# Side-chain choices for a minibinder against ribosome-recycling factor

The only cysteine in ribosome-recycling factor from Granulibacter bethesdensis sits in a loop at this binding site, among leucines, glycines and a proline, with several arginines farther along the surface. The binder was a helical miniprotein of 63 residues.

Target: MAADLNTLKQDLTRRMDGALETLRREFAGLRAGRASPALLEPVRVDAYGSEVPLTQVGNIGVPESRMLTVQVWDRSLVSAVEKAIRDCGLGLNPQTEGQLIRVPLPMLTEERRNELAKAAGRYAESTRVAIRAVRRDGMDQIKGHEKKSEIGEDEAKTWSDEVQKLTDHYIKRVDDALVEKEKDIRQV

Starting binder: SDLADYLDYAEMYFDKYLETGHPKARENAVALARTILAQADEDDPEDQAIAERARELLAEVEQ

Predicted structure:
Amino acid sequence: MAADLNTLKQDLTRRMDGALETLRREFAGLRAGRASPALLEPVRVDAYGSEVPLTQVGNIGVPESRMLTVQVWDRSLVSAVEKAIRDCGLGLNPQTEGQLIRVPLPMLTEERRNELAKAAGRYAESTRVAIRAVRRDGMDQIKGHEKKSEIGEDEAKTWSDEVQKLTDHYIKRVDDALVEKEKDIRQV
Amino acid sequence: SDLADYLDYAEMYFDKYLETGHPKARENAVALARTILAQADEDDPEDQAIAERARELLAEVEQ
């Protein structure tokens, strides 16, 4: 009783679960953007002869999912705030009405959607590679047991089929997770 | 974690810097990445993962 299929399958399953867990964390980091004050937080405004954070000259609001606003406290600074937003490096197009500046979120371009989808695809492929490496190690262990006569030829075939079945199950889970992530990315 | 939004926009600013060379895009990407590092909760695994990505961004900015 030197070799045990159940012990082998449990070890390979644990390692394949780990690969999926990593993939899920990586996918959680691929977020489609939403309106957040974080977009404008690093912006600095030339005010009163010095550069100050935008948050020191106005309130940032999120009135809609794809819009930011800046309510500028001092009317004399409105042009400076608008300029700082326009020049922040994202190509934003602020629209000023009195002391309220409306900042449409840069649309998640098709290019950006494609970049996120590509990143998701790369993470999924890395995960498939990791799963296949676990399978290879499992197959090598089976071959070793057969060479040492710890299992017979029929047992080695059965164990190999079980390892492949396990692998196919996990590859399908990776594929399904990628399809769902791509769908989420494109809905935004 | 609120820091995920910071990371999203840090990466957006950096992507624009790589595309356009706009110096404010670089500055703003760096500022957001440094905010992540200053605010990340040492006991929160999600914050630590976000912080690691922020460090990678800062290293890439330095080339």

Every structure and effect here was predicted, with no binding measurements involved. Each variant was compared with the parent sequence, meaning the best design up to that point. Changes always refer to binder residues.

## Helix 1 and the target's loops

The first variant combined Tyr9Val in helix 1 with Ala25Arg in helix 2. Tyr9 had hydrogen-bonded to the backbone of target Arg34 and lain against Ser36, Ala38, Leu39 and Leu105, while Ala25 rested on target Gly89. The predicted outcome for binding was a large loss. No reliable pose emerged. Valine may have been too short to replace the ring, or arginine too bulky for so close an approach.

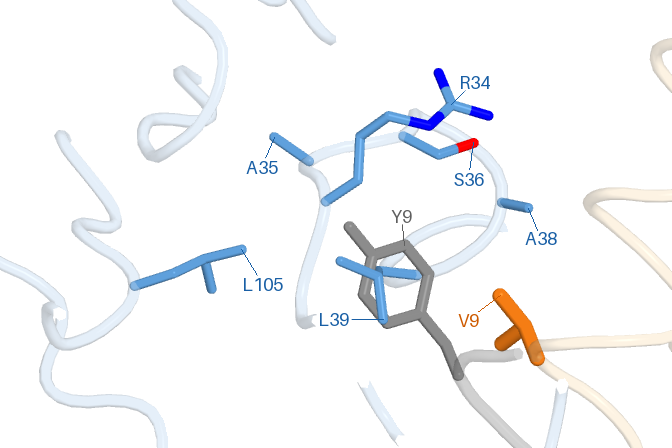
Tyr9Val near target Arg34, Ser36, Ala38 and Leu39, with the old side chain gray, the new one orange and target residues blue. Each close-up shows one of several predicted models, with close polar atoms joined by dashes; the description keeps to bonds found in a majority of the models.

Next came Asp8Ser, Tyr13His, His22Phe and Lys24Val. Asp8 had formed a salt bridge with target Arg31, and Tyr13 had hydrogen-bonded to the target's Leu39 backbone while touching Pro42, Cys88 and Leu90. His22 and Lys24 had met target Gly89 and Cys88, respectively. As modeled, the set appeared to impair binding severely. The complex could not be placed with confidence, and no single change could be blamed.

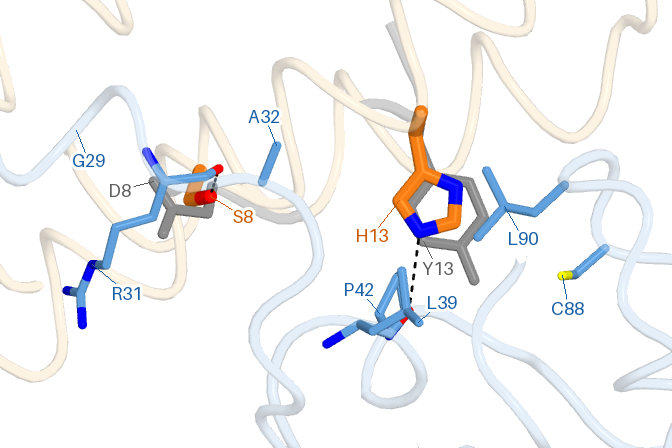
Tyr13His and Asp8Ser, with target Arg31, Leu39, Pro42, Cys88 and Leu90.

Tyr13Leu replaced the same tyrosine, accompanied by Asp15Glu at a helix 1 position with no steady target contact. Under this pair, predicted affinity moved sharply downward, leaving no dependable pose. Tyr13Leu was the likelier cause, since leucine has neither the broad ring nor the hydroxyl of tyrosine.

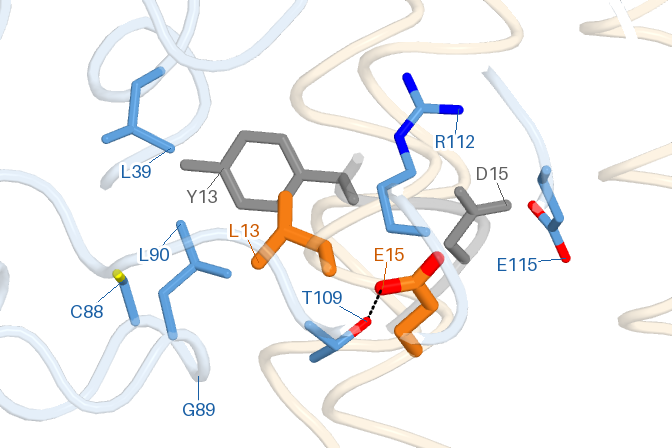
Tyr13Leu and Asp15Glu, with target Leu39, Cys88, Leu90 and Arg112.

Asp8Phe and Tyr9Phe arrived with Glu42Pro in a loop and Glu46Val in helix 3. They removed the salt bridge from Asp8 to target Arg31 and the hydroxyl that had reached target Arg34. Neither glutamate had held a steady contact. Together they were a predicted gain for binding, and this became the parent sequence.

Phe8 lay on target Ala32, Gly33 and Leu108, Phe9 kept target Ser36, Ala38 and Leu39, and Val46 reached target Arg25. The new proline made no steady contact. Elsewhere, binder Glu11 paired with target Arg112, while binder Ala4 and Tyr13 gained packing on target Gly29 and Leu39, respectively. Extra nonpolar burial plausibly helped, though the four changes shared the credit.

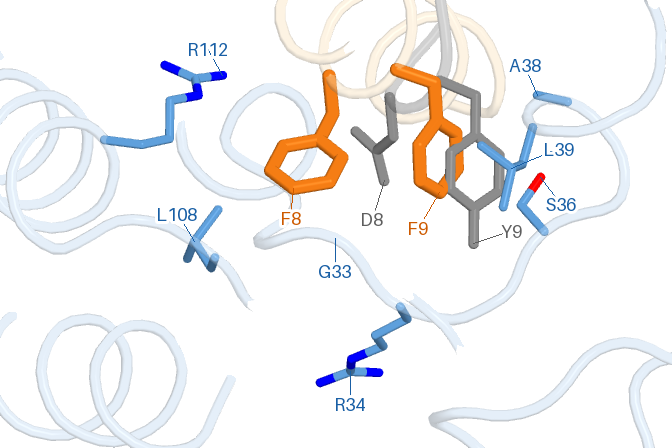
Tyr9Phe and Asp8Phe, with target Gly33, Ser36, Ala38, Leu39 and Leu108.

## Around the target's Gly89

Ala10Gly altered a helix 1 residue without steady target contact, and His22Asn altered the loop residue lying on target Gly89. Predicted affinity was similar to that of the parent sequence, which was retained. Gly10 stayed clear of the target and Asn22 only grazed Gly89, suggesting that the histidine's packing mattered little.

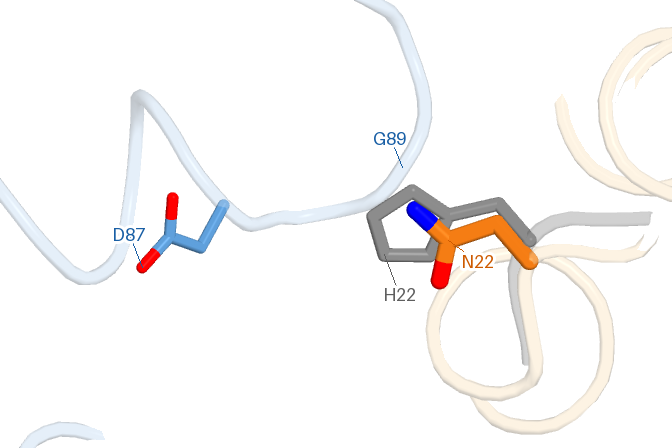
His22Asn beside target Asp87 and Gly89.

Lys16Trp and Ala25Val enlarged two residues that had rested on target Leu90 and Gly89, respectively. Predicted affinity afterward stood far below that of the parent sequence, and no trustworthy pose was found. Glycine lets a partner come right up to the backbone, so added bulk from either change may have held the binder off this loop.

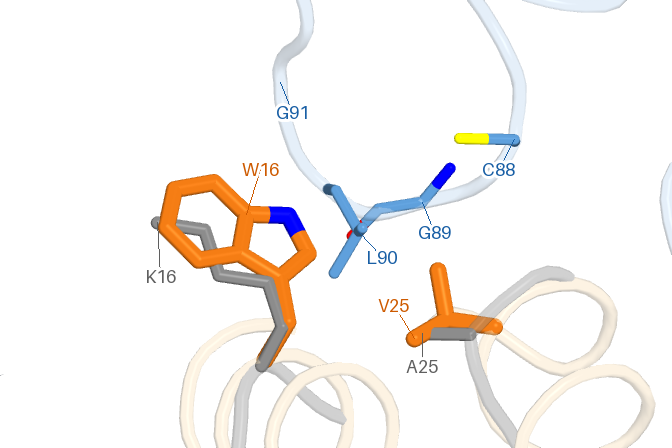
Lys16Trp and Ala25Val laid onto the earlier design's pose, beside target Cys88, Gly89 and Leu90.

## The target surface from Gly29 to Pro42

Tyr6Gln was paired with Phe8Tyr. In helix 1, Tyr6 had covered target Ala38 and Glu41 and hydrogen-bonded to the latter, while Phe8 covered target Ala32, Gly33 and Leu108. The computed binding outcome was a loss. Gln6 kept the hydrogen bond but gave up the packing, whereas Tyr8 kept its predecessor's contacts and added target Arg31. That pointed toward the missing ring at position 6, without clearing Tyr8.

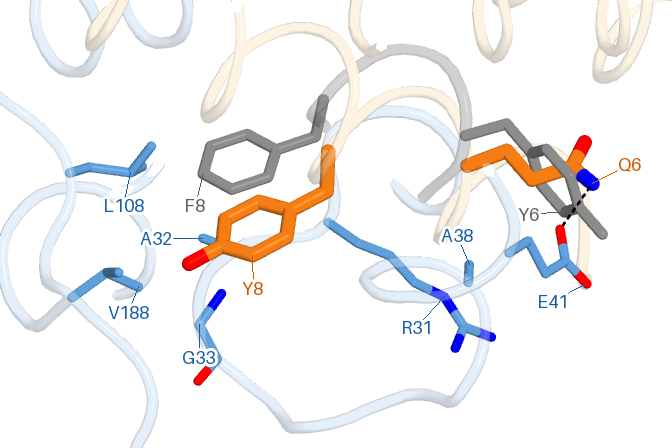
Phe8Tyr and Tyr6Gln, with target Arg31, Ala32, Gly33, Ala38, Glu41 and Leu108.

Ala4Gln in helix 1 and Leu32Tyr in helix 2 replaced residues touching target Gly29 and Pro42, respectively. In the model, they appeared to weaken binding greatly. Gln4 hydrogen-bonded to the backbone of target Ala28 and touched Arg31. Tyr32 stayed on target Pro42 and bonded to the Ala38 and Leu39 backbones. However, binder Asp5, Tyr6 and Met12 lost their packing on target Ser36, Glu41 and Pro106, respectively. The larger side chains may have shifted helix 1, costing more than the new hydrogen bonds returned.

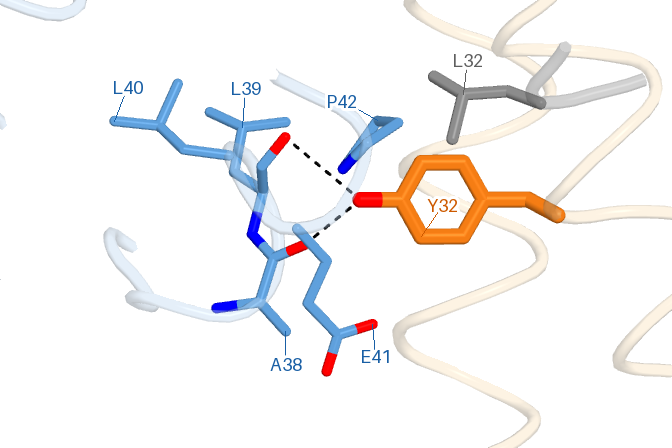
Leu32Tyr beside target Ala38, Leu39 and Pro42.

## The central contacts and their flanks

Met12Val, Tyr13Ala, Lys24Leu and Asn28Val were made together. Met12 had touched target Leu90 and Pro106, and Tyr13 had spanned target Leu39, Pro42, Cys88 and Leu90. In helix 2, Lys24 had paired with target Glu51 and touched Cys88, while Asn28 had met target Pro42 and hydrogen-bonded to the Cys88 backbone. Predicted affinity fell steeply, with no credible pose. Removing a central ring along with several polar links probably left too little to position the binder.

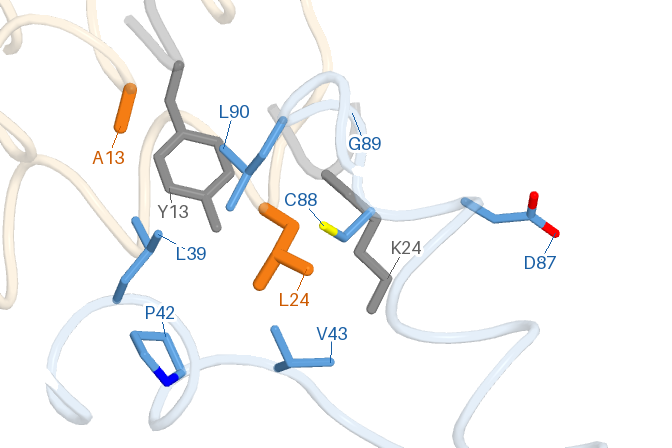
Tyr13Ala and Lys24Leu, with target Leu39, Pro42, Cys88 and Leu90.

Another variant carried Ala4Ser, Phe9Leu, Ala25Val and Arg53Tyr. Ala4 and Ala25 had sat on target Gly29 and Gly89, and Phe9 on target Ser36, Ala38 and Leu39. Arg53, in helix 3, had been near the like charge of target Arg112. The combination was a large predicted loss for binding, and its pose was uncertain. Losing the ring at 9 and enlarging residue 25 echoed earlier variants, but neither was isolated.

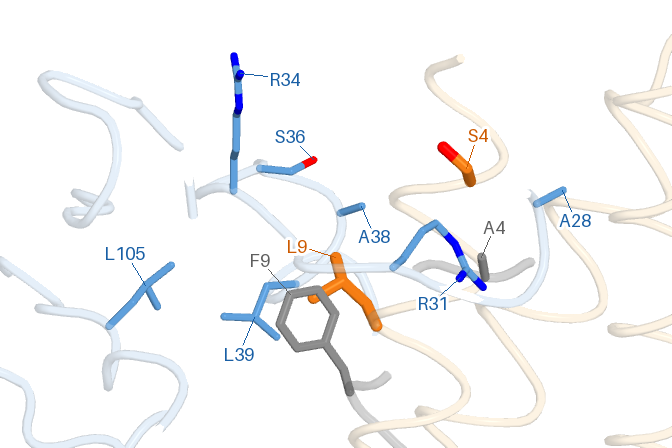
Phe9Leu and Ala4Ser, with target Ala28, Arg31, Ser36, Ala38 and Leu39.

Ser1Glu changed a terminal residue that had only brushed target Ala28 and Arg31, and Met12Lys replaced the methionine on target Leu90 and Pro106. Computed affinity was about the same, so the parent sequence stayed. Glu1 made no steady contact, and Lys12 just skimmed target Leu90. Binder Asp2 and Asp5 gained contacts with target Arg34, and Phe8 with target Arg31. Binder Ala4 left target Gly29, and both Glu11 and Arg53 disengaged from target Arg112. These shifts may have balanced out.

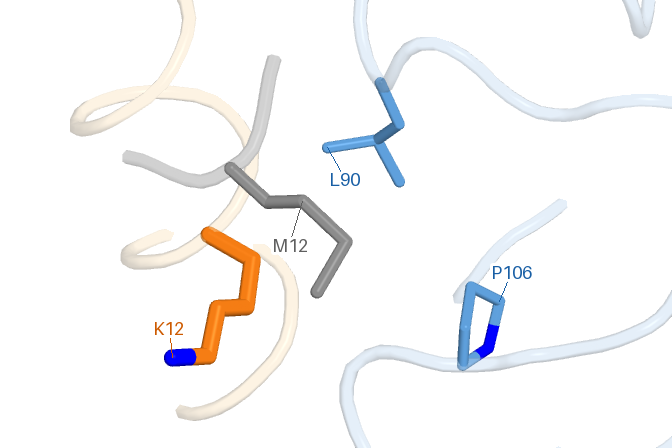
Met12Lys beside target Leu90 and Pro106.

## The outer face of helix 1 and helix 3

Tyr6Leu was tried with Phe8Tyr, replacing the ring on target Ala38 and Glu41 and the ring on target Ala32, Gly33 and Leu108. Predicted affinity stood far below that of the parent sequence. Leu6 retained only target Ala38, while Tyr8 made the same contacts as it had alongside Gln6. Because the two variants differed only at position 6, leucine's poorer showing suggested that the hydrogen bond to target Glu41 was valuable.

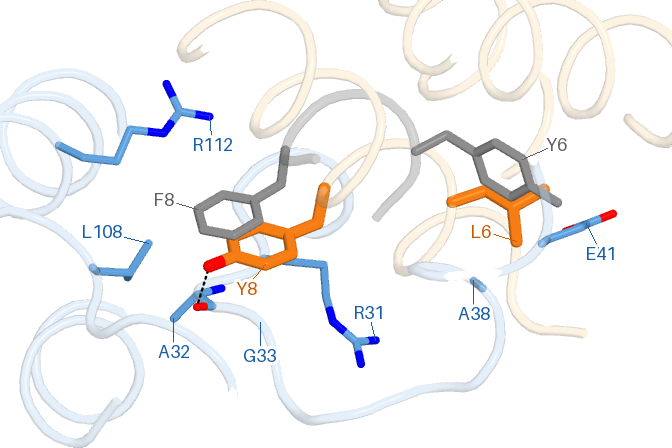
Phe8Tyr and Tyr6Leu, with target Arg31, Ala32, Gly33, Ala38, Glu41 and Leu108.

Phe8His with Met12Lys altered the residues covering target Ala32, Gly33 and Leu108, and target Leu90 and Pro106. The predicted binding outcome was a loss. His8 made only glancing contact with target Leu108, Arg112 and Glu115. Lys12 formed a salt bridge with target Glu111, and binder Tyr13 lost its packing on target Leu39. Since Met12Lys had been tolerated earlier, the smaller, more polar ring at 8 was the likelier culprit.

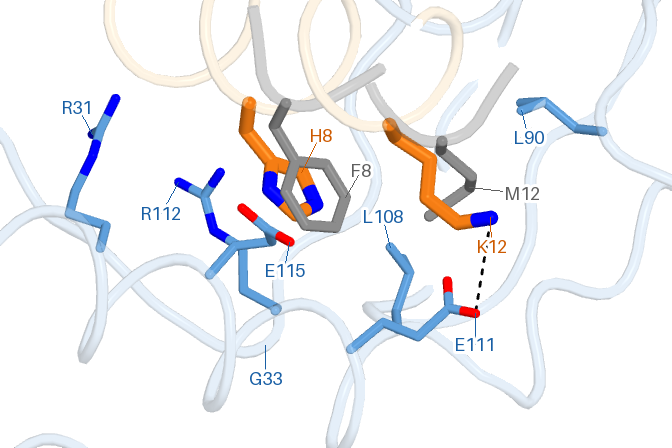
Phe8His and Met12Lys, with target Gly33, Leu90, Leu108 and Glu111.

Lys16Ala shortened the side chain on target Leu90, while Ala49Arg lengthened a helix 3 residue with no steady target contact. As modeled, the pair appeared to enhance binding, and it became the parent sequence. Ala16 lightly touched target Gly89 and Leu90, and Arg49 formed a salt bridge with target Glu26. Either the new charge pair or reduced crowding at the loop could have been responsible.

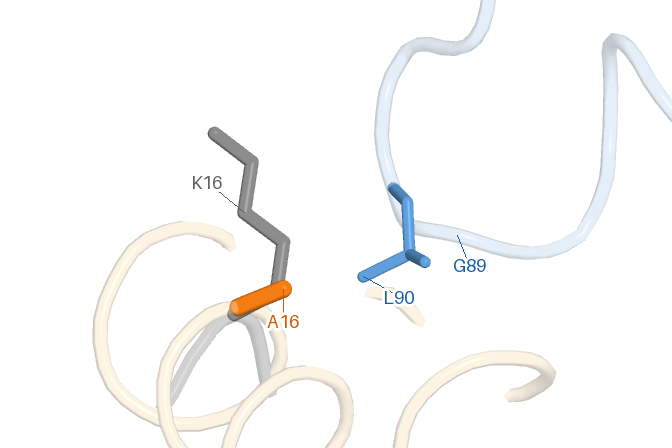
Lys16Ala beside target Gly89 and Leu90.

On that background, Phe8His was combined with Thr35Trp. Phe8 now lay on target Arg31, Ala32, Gly33 and Leu108, while Thr35 in helix 2 had no steady contact. Predicted affinity moved downward, and the parent sequence was kept. His8 held only target Gly33, Trp35 found no lasting partner, and binder Tyr6 lost its hydrogen bond to target Glu41. Histidine again seemed to cover this patch poorly, although an indirect effect of the tryptophan remained possible.

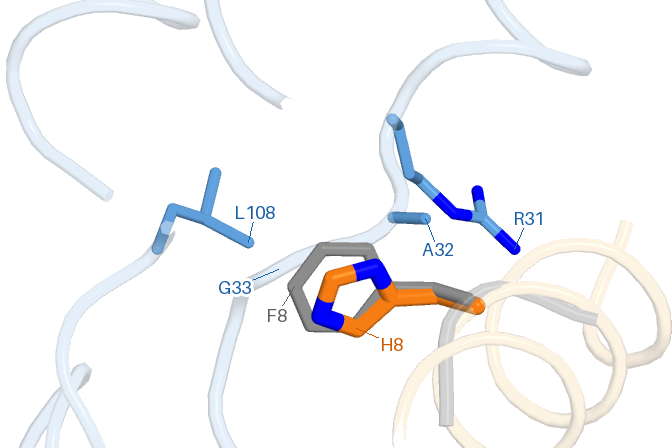
Phe8His beside target Arg31, Ala32, Gly33 and Leu108.

## What this target wants from a binder

The best design carried Asp8Phe, Tyr9Phe, Lys16Ala, Glu42Pro, Glu46Val and Ala49Arg. It had a confidently modeled interface and was predicted to bind better than the starting design.

Final binder: SDLADYLFFAEMYFDAYLETGHPKARENAVALARTILAQADPDDPVDQRIAERARELLAEVEQ

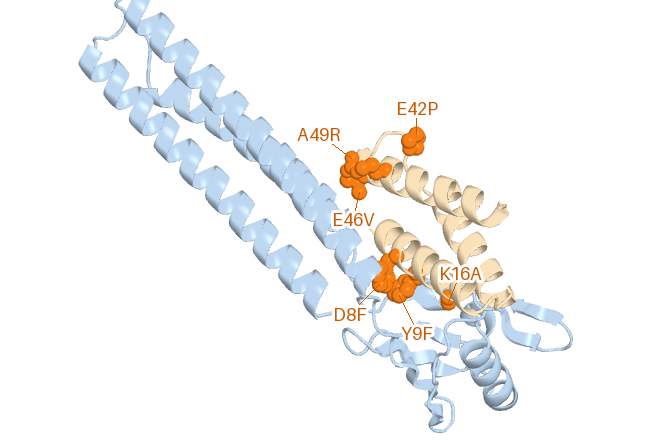
The final complex, with the target pale blue, the binder pale orange and the side chains that differ from the start as orange spheres.

The predictions favored four aromatics on helix 1: Tyr6 packing and hydrogen-bonding at target Glu41, Phe8 over target Gly33 and Leu108, Phe9 on target Ala38 and Leu39, and Tyr13 between target Leu39 and the Cys88 loop. The favored design also kept small residues at binder positions 4, 16 and 25, and Leu32 and Asn28 against target Pro42. Around these, binder Asp5, Glu11, Lys24 and Arg49 paired with target Arg31, Arg112, Glu51 and Glu26, respectively. Binder positions 12 and 22 looked more forgiving.

The predictions disfavored aliphatic or histidine replacements for those rings, glutamine at 6, and extra bulk facing the target's Gly89 loop. These lessons came from combined changes, so the overall pattern was better supported than any single substitution.